Designing a minibinder for a cyclic nucleotide-binding domain

The target is a cyclic nucleotide-binding domain-containing protein from Euteleostomi.

Target sequence: MMRTGLIKHAEYMEFLKSVPTFQGLPEEILSKLADVLEETHYEDGEYIIRQGARGDTFFIISKGKVNVTREDSPSEDPVYLRALGKGDWFGEKALQGEDIRTANVIAAEAVTCLVIDRDSFKHLIGGLEDVSSKGYEDAGAKAK

Starting binder sequence: SESAETRLFLRMLRSAARAARAIKGGKSVDAKEVAAIRRRIRALMREELDGDAAAVEKMDRQVFNIFKLIYGPQ

Predicted structure:
Amino acid sequence: MMRTGLIKHAEYMEFLKSVPTFQGLPEEILSKLADVLEETHYEDGEYIIRQGARGDTFFIISKGKVNVTREDSPSEDPVYLRALGKGDWFGEKALQGEDIRTANVIAAEAVTCLVIDRDSFKHLIGGLEDVSSKGYEDAGAKAK
Amino acid sequence: SESAETRLFLRMLRSAARAARAIKGGKSVDAKEVAAIRRRIRALMREELDGDAAAVEKMDRQVFNIFKLIYGPQ
Repeated sequence: MMRTGLIKHAEYMEFLKSVPTFQGLPEEILSKLADVLEETHYEDGEYIIRQGARGDTFFIISKGKVNVTREDSPSEDPVYLRALGKGDWFGEKALQGEDIRTANVIAAEAVTCLVIDRDSFKHLIGGLEDVSSKGYEDAGAKAK
Repeated sequence: SESAETRLFLRMLRSAARAARAIKGGKSVDAKEVAAIRRRIRALMREELDGDAAAVEKMDRQVFNIFKLIYGPQ
């Protein structure tokens, strides 16, 4: 998807700064997030995440509300867990490496989400992989 | 190029992630484990930030908001 310049980037930056989880991030990290987010849209009643499906994407709600439900077994009706709205997020288990969705997320009205995949997110904060061969905490030296 | 603040943020997040991986192999950690990791990383932050309490509080929020997103309780 082609990003159309500074207006979308600035809008995503401003929105991210309004979300408690992300608002305090260093400006350079926020700017990189804004560059990689994709905007997605859902109609009332549309499944955004289906329990049991594979997925590697994390969603932040920029507009609208969703319901989170879960089936405890295939033959049981879904159990309502919670509602989420603007500034909330879901699908974060994908960032933790889990590929199988553990709940349903269903649009309760027209919904817009900002979406990032696991690989892009890891690359963004990507120093995590760089320490796989070392058993250390930084000894006070600043990284460049 | 990245600022010194951004580099420190990434080092602290990386240190927290390493501690989590040592406990759970990269899976989520429970609230008690989060608190223990957080205390250890805050000590590093205090050293790096010359005891500036406001800077430590800010960095702690920055790091642990993201850490909990990746490694927090399920």

All structures here are computed, so every effect on binding is a prediction and not a measurement.

What does p.Ser3Arg do in the binder's N-terminal loop? It is predicted to impair binding relative to the starting design, which remains the reference. Ser3 hydrogen-bonds to target Glu28 through both backbone and side chain. Arginine might seem a natural partner for glutamate, but this design has no reliable binding pose, leaving the cause unclear.

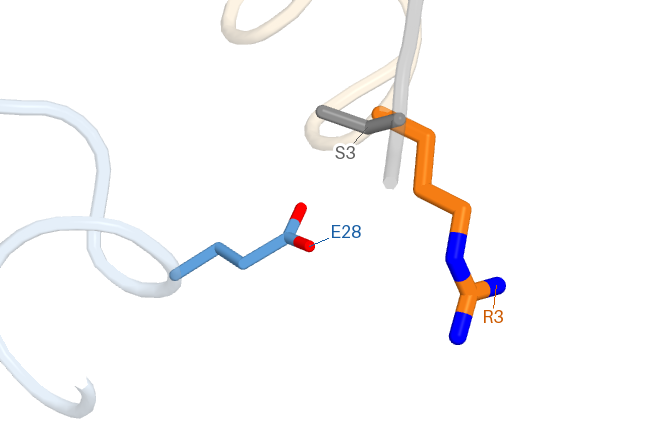
Binder p.Ser3Arg beside target Glu28, with the old side chain gray, the new one orange and target residues blue. Here and below, any dashes link polar atoms that lie close in one sampled model; some don't hold up in repeat predictions, and the text doesn't count them.

How does p.Gln74Arg, at the binder's C-terminus, compare? It comes out level in the prediction and is not kept. Gln74 only grazes target Lys93 and Gln96, and arginine finds no lasting partner, suggesting that this end contributes little.

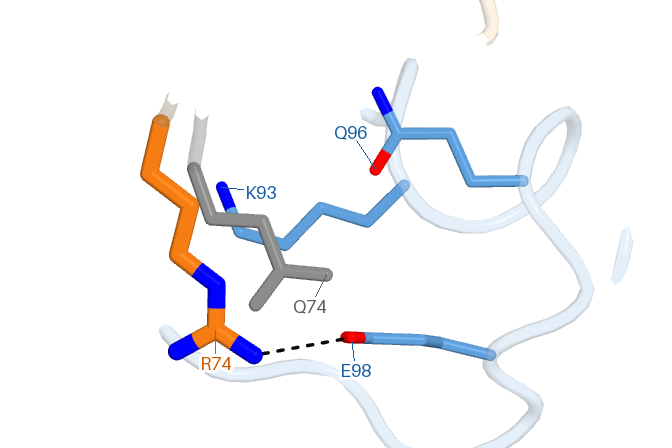
Binder p.Gln74Arg with target Lys93, Gln96 and Glu98.

What follows from p.Arg11His in the binder's first helix? Expected affinity is essentially unchanged, as is the reference. Arg11 rests against target Asp138 and hydrogen-bonds to the backbone of target Ala141. Histidine keeps neither contact, while binder Arg21 picks up target Glu129. The lost contacts with the target's tail appear dispensable or easily offset.

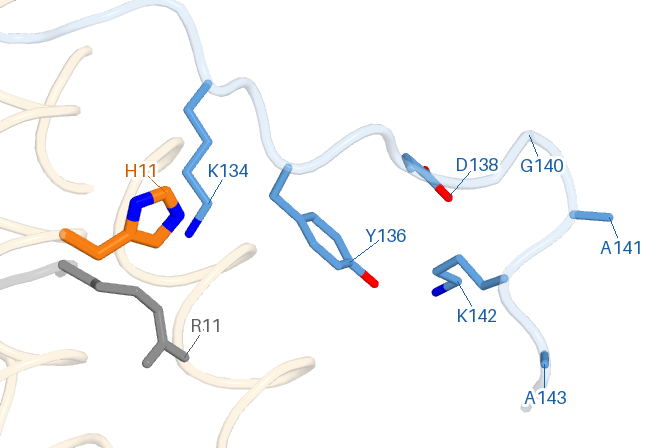
Binder p.Arg11His near target Tyr136, Asp138 and Ala141.

How does p.Arg7Tyr/p.Leu13Phe/p.Leu69Phe fare, with aromatics in the first and third helices? The calculation disfavors it, and it is dropped. In the reference, binder Arg7 brushes target Ala143 and binder Leu13 meets target Leu128. Binder Leu69 fills a largely hydrophobic pocket formed by target Phe22, Phe58, Trp89, Glu92 and Leu95. The new design cannot be placed dependably. A ring could crowd that pocket, but no single substitution can be blamed.

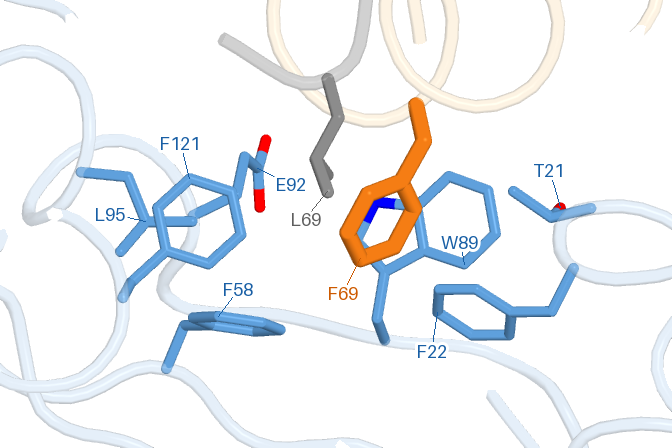
Binder p.Leu69Phe among target Phe22, Phe58, Trp89, Glu92 and Leu95.

What about p.Ser3Asp in the N-terminal loop? The design ties with the reference by the score and is set aside. Aspartate gives up serine's hydrogen bonds and makes only glancing contact with the like-charged target Glu28. The salt bridge from binder Glu2 to target Lys32 also disappears, so these polar links seem not to be essential.

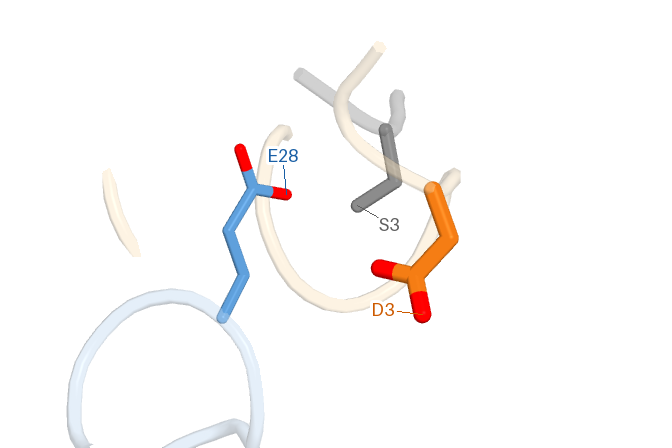
Binder p.Ser3Asp next to target Glu28.

What is the effect of p.Thr6Leu, early in the first helix? It is expected to reduce affinity and is not adopted. Binder Thr6 hydrogen-bonds to target Glu28 while lying against target Ile29. Leucine is larger and has no hydroxyl, and the model finds no convincing pose. Threonine's compact, partly polar side chain may suit this mixed surface.

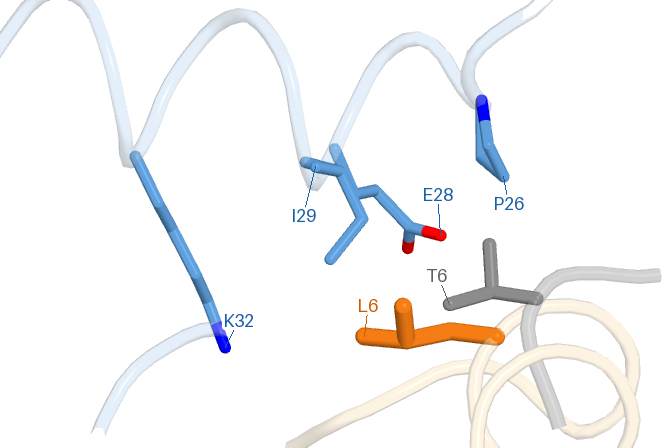
Binder p.Thr6Leu with target Pro26, Glu28, Ile29 and Lys32.

Where does p.Ile41Val/p.Ile66Met/p.Leu69Ala, spanning the second and third helices, stand? It comes out far behind in the prediction and is discarded. Binder Ile41 has no persistent target contact, but binder Ile66 covers target Phe22 and Leu25, and binder Leu69 occupies the pocket. No trustworthy pose remains. Alanine would leave much of the pocket empty, a plausible cause that cannot be separated from the other substitutions.

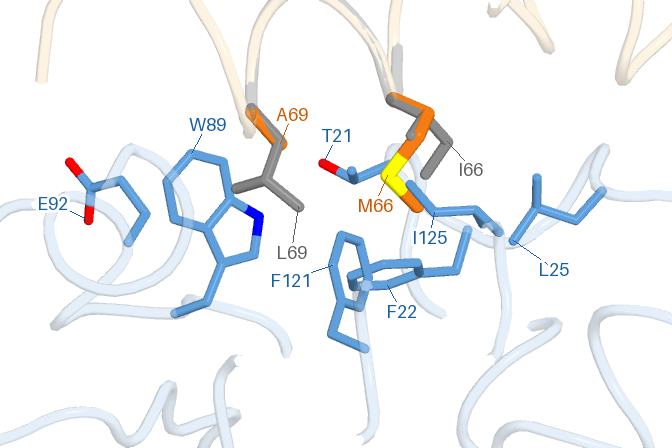
Binder p.Leu69Ala and p.Ile66Met, laid onto the earlier design's pose, with target Phe22, Leu25, Trp89 and Phe121.

How does p.Leu13Lys in the first helix perform? It is inferior by the score, so the reference holds. Binder Leu13 makes a hydrophobic contact with target Leu128, whereas the lysine design has no well-defined pose. A charge is probably costly against this nonpolar patch.

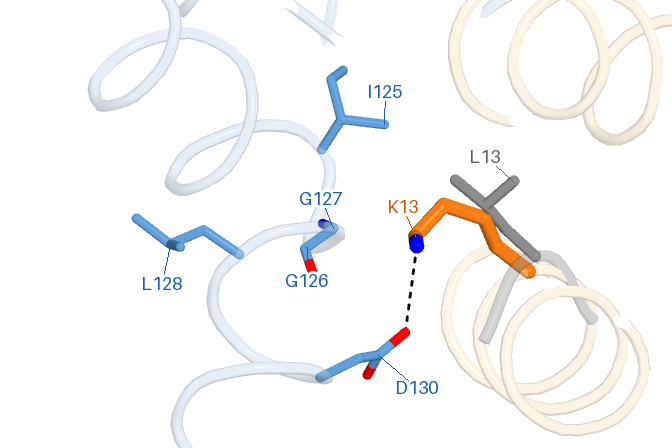
Binder p.Leu13Lys near target Ile125, Gly126, Gly127 and Leu128.

What does p.Gln62Ser do in the third helix? It is predicted to improve binding greatly and becomes the reference. Binder Gln62 touches target Gly24 and hydrogen-bonds to its backbone. Serine loses that bond but lies against both Gly24 and Leu25 of the target. A short side chain may let the helix settle closer to this loop, with fit outweighing a hydrogen bond.

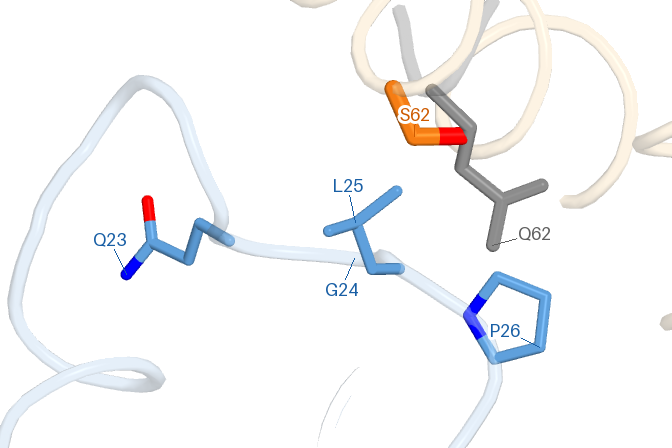
Binder p.Gln62Ser facing target Gln23, Gly24, Leu25 and Pro26.

How does p.Leu10Phe/p.Val34Ile/p.Ser62Arg, with a substitution in each helix, compare with the Ser62 reference? It is strongly disfavored by the calculation and is not retained. Binder Leu10 sits on target Ile125, binder Ser62 meets the target's Gly24 loop, and binder Val34 has no regular target partner. The design loses a credible pose. Restoring a long side chain at position 62 may contribute, though it is not tested alone.

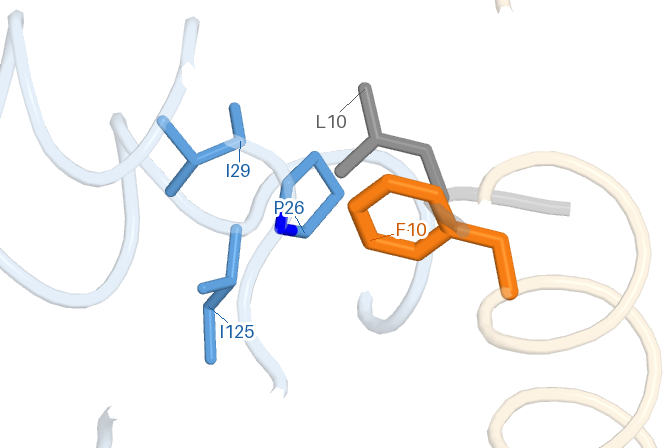
Binder p.Leu10Phe with target Pro26, Ile29 and Ile125.

What does p.Leu10Phe do by itself? This design comes out behind in the prediction, and Leu10 stays. Phenylalanine keeps the contact with target Ile125 and adds target Ile29, so the contacts do not explain the result. The setback is smaller than with all three substitutions, suggesting that the other two, singly or together, add to that loss.

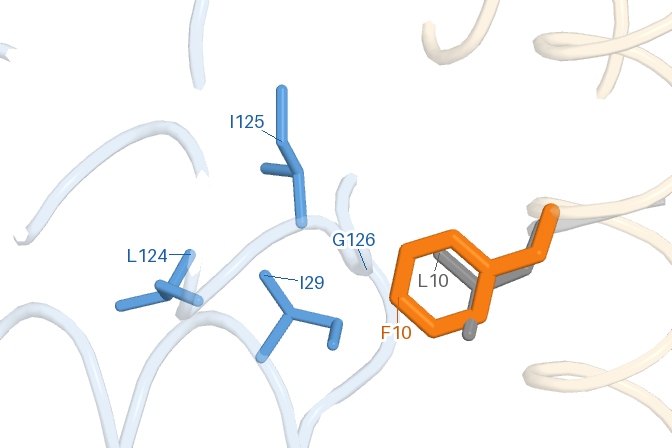
Binder p.Leu10Phe among target Ile29, Leu124, Ile125 and Gly126.

What comes of p.Ala19Ile, farther along the first helix? The calculation has no real preference, and the reference stands. Neither side chain engages the target consistently, so the added hydrophobic bulk has nothing to cover. Binder Arg21 loses a hydrogen bond to the backbone of target Leu128 without evident cost.

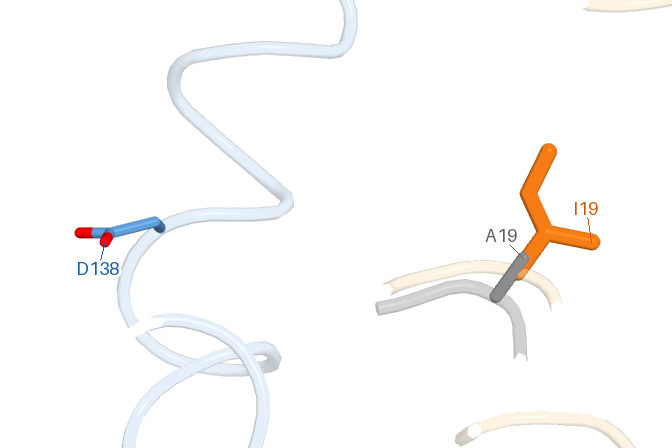
Binder p.Ala19Ile near target Asp138.

And p.Ser15Thr in the same helix? Predicted binding stays about the same, and the substitution is left out. Binder Ser15 skims target Tyr136, while threonine has no stable contact. Binder Leu13 and Arg21 both lose touch with target Leu128, hinting that this particular partner matters little.

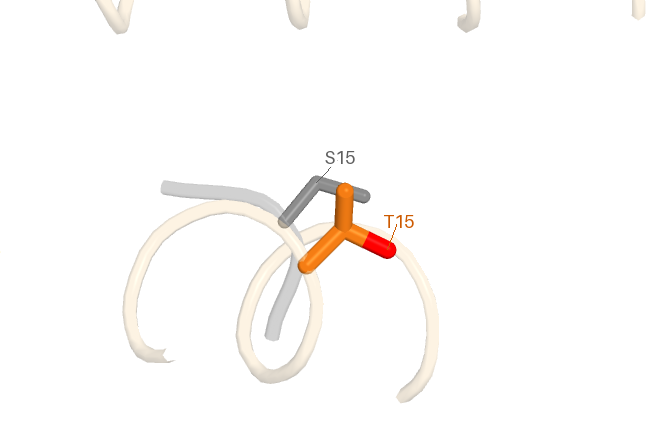
Binder p.Ser15Thr, with no target residue close enough to be drawn.

How does p.Glu5Pro fare at the start of the first helix? It is on a par with the reference by the score and is not carried forward. Binder Glu5 scarcely reaches target Pro26. The new proline makes no sustained contact, though binder Thr6 now meets target Pro26. Proline is often tolerated in a helix's first turn, which may apply here.

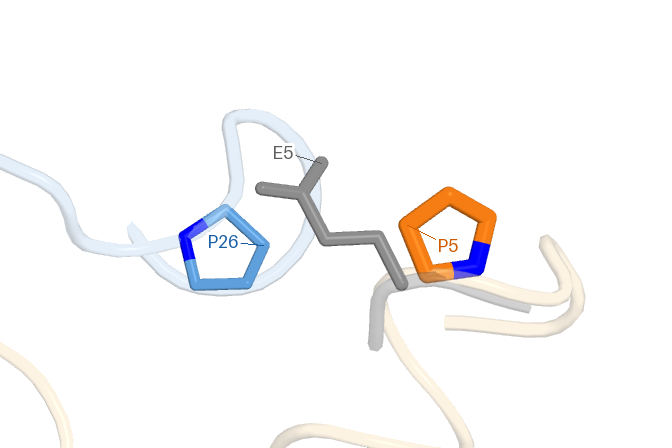
Binder p.Glu5Pro beside target Pro26.

What happens with p.Arg14Tyr/p.Arg18Lys/p.Leu69Gln in the first and third helices? The combination is expected to reduce affinity, and the reference is kept. The binder adopts a different pose. Its position 14 trades target Val131 for Pro26 and Ile29 while keeping Leu128. Binder position 18 leaves target Tyr136, forming a salt bridge with target Glu28 and contacts with target Leu128, Glu129 and Val131. Binder Gln69 hydrogen-bonds to target Lys122 instead of occupying leucine's pocket. The new contacts may not repay that lost burial, although the substitutions cannot be judged separately.

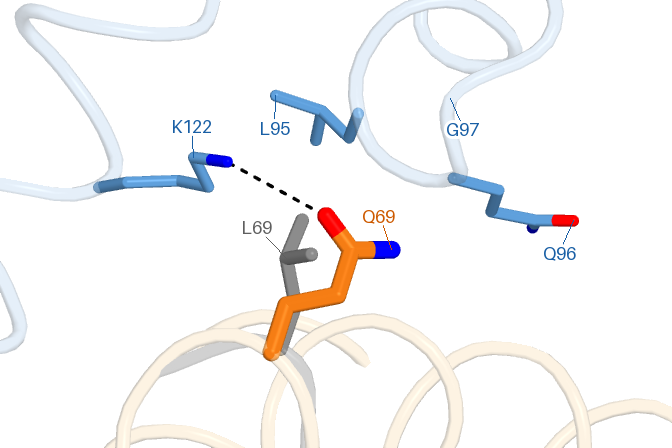
Binder p.Leu69Gln, with the old binder laid onto the new pose, near target Leu95, Gln96 and Lys122.

What is the result of p.Arg18Gln/p.Ser62Arg/p.Leu69Met in those same helices? It is far inferior by the score and goes no further. Binder Gln18 preserves the contact with target Tyr136. Binder Arg62 hydrogen-bonds to the backbone of target Gly24, as glutamine did, but loses target Leu25. Binder Met69 reaches target Phe22, Phe58 and Trp89, yet lacks the reference leucine's contacts with target Leu95 and Phe121 and its backbone bond to target Gln96. Binder Asn65 also releases target Pro20 and Thr21. Together, these changes suggest a poorly seated third helix.

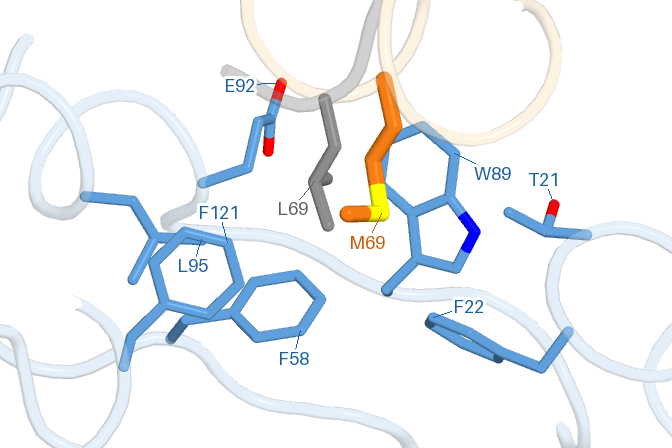
Binder p.Leu69Met among target Phe22, Phe58, Trp89, Leu95 and Phe121.

What does p.Glu2Tyr do in the N-terminal loop? It is expected to enhance affinity and becomes the new reference. In the Ser62 design, binder Glu2 only brushes target Glu28 and Lys32. Tyrosine lies against both and against target Ile29, as the pose shifts and binder Thr6 gains target Pro26. The ring probably offers a broad surface for these side chains to rest on.

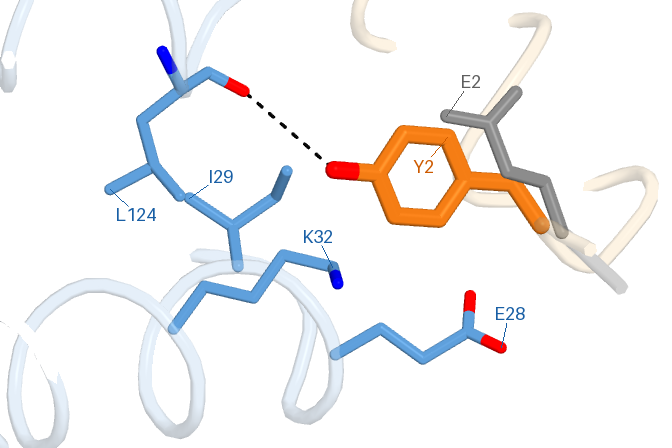
Binder p.Glu2Tyr with target Glu28, Ile29, Lys32 and Leu124.

How does p.Ser3Arg/p.Leu10Phe/p.Leu13Tyr, in the loop and first helix, compare with the Tyr2 reference? It comes out ahead in the prediction, and all three substitutions are kept. Binder Arg3 retains the backbone hydrogen bond to target Glu28 and rests against it. Binder Phe10 extends beyond target Ile29 and Ile125 to Gly126 and Gly127, while binder Tyr13 adds target Gly126 to its contact with Ile125. The pose shifts, bringing binder Ile66 onto target Phe121 and Ile125. Flat rings may fit well over the exposed glycine backbone. Arg3 and Phe10 were each disfavored alone in earlier references, so context appears to matter, and no one substitution earns the credit.

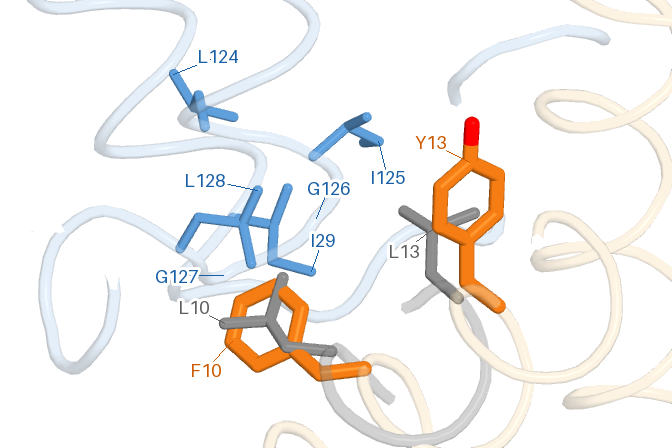
Binder p.Leu10Phe and p.Leu13Tyr with target Ile29, Ile125, Gly126 and Gly127.

The best design overall is p.Glu2Tyr/p.Ser3Arg/p.Leu10Phe/p.Leu13Tyr/p.Gln62Ser. It has a confidently modeled interface and is predicted to bind far better than the starting design.

Final binder sequence: SYRAETRLFFRMYRSAARAARAIKGGKSVDAKEVAAIRRRIRALMREELDGDAAAVEKMDRSVFNIFKLIYGPQ

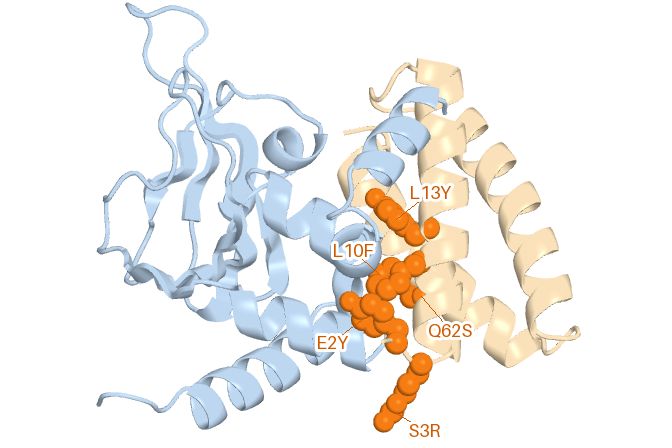
The final complex, with the target pale blue, the binder pale orange and side chains that differ from the start as orange spheres.

What does this target want from a binder? The predictions favor a closely seated third helix. Binder Leu69 fills the pocket around target Phe22, Phe58, Trp89, Leu95 and Phe121, supported by hydrophobic Ile66 and Ile70, while binder Asn65 hydrogen-bonds to the backbone of target Pro20. Position 62 does best with a small serine against target Gly24.

At the binder's other end, the predictions favor aromatic Tyr2 over target Glu28 and Lys32, and Thr6 linking target Glu28 and Ile29. Binder Phe9 covers target Leu25, Pro26 and Ile29. Binder Phe10 and Tyr13 suit the surface around target Ile125 and Gly126, though they are favored only as part of a set with Arg3 in the Tyr2 design.

The calculations argue against leucine at binder position 6 and lysine at 13. They also caution against arginine at 62 and against replacing Leu69, although those changes appear only in combinations. The substitutions tried at binder positions 5, 11, 15, 19 and 74 make little predicted difference.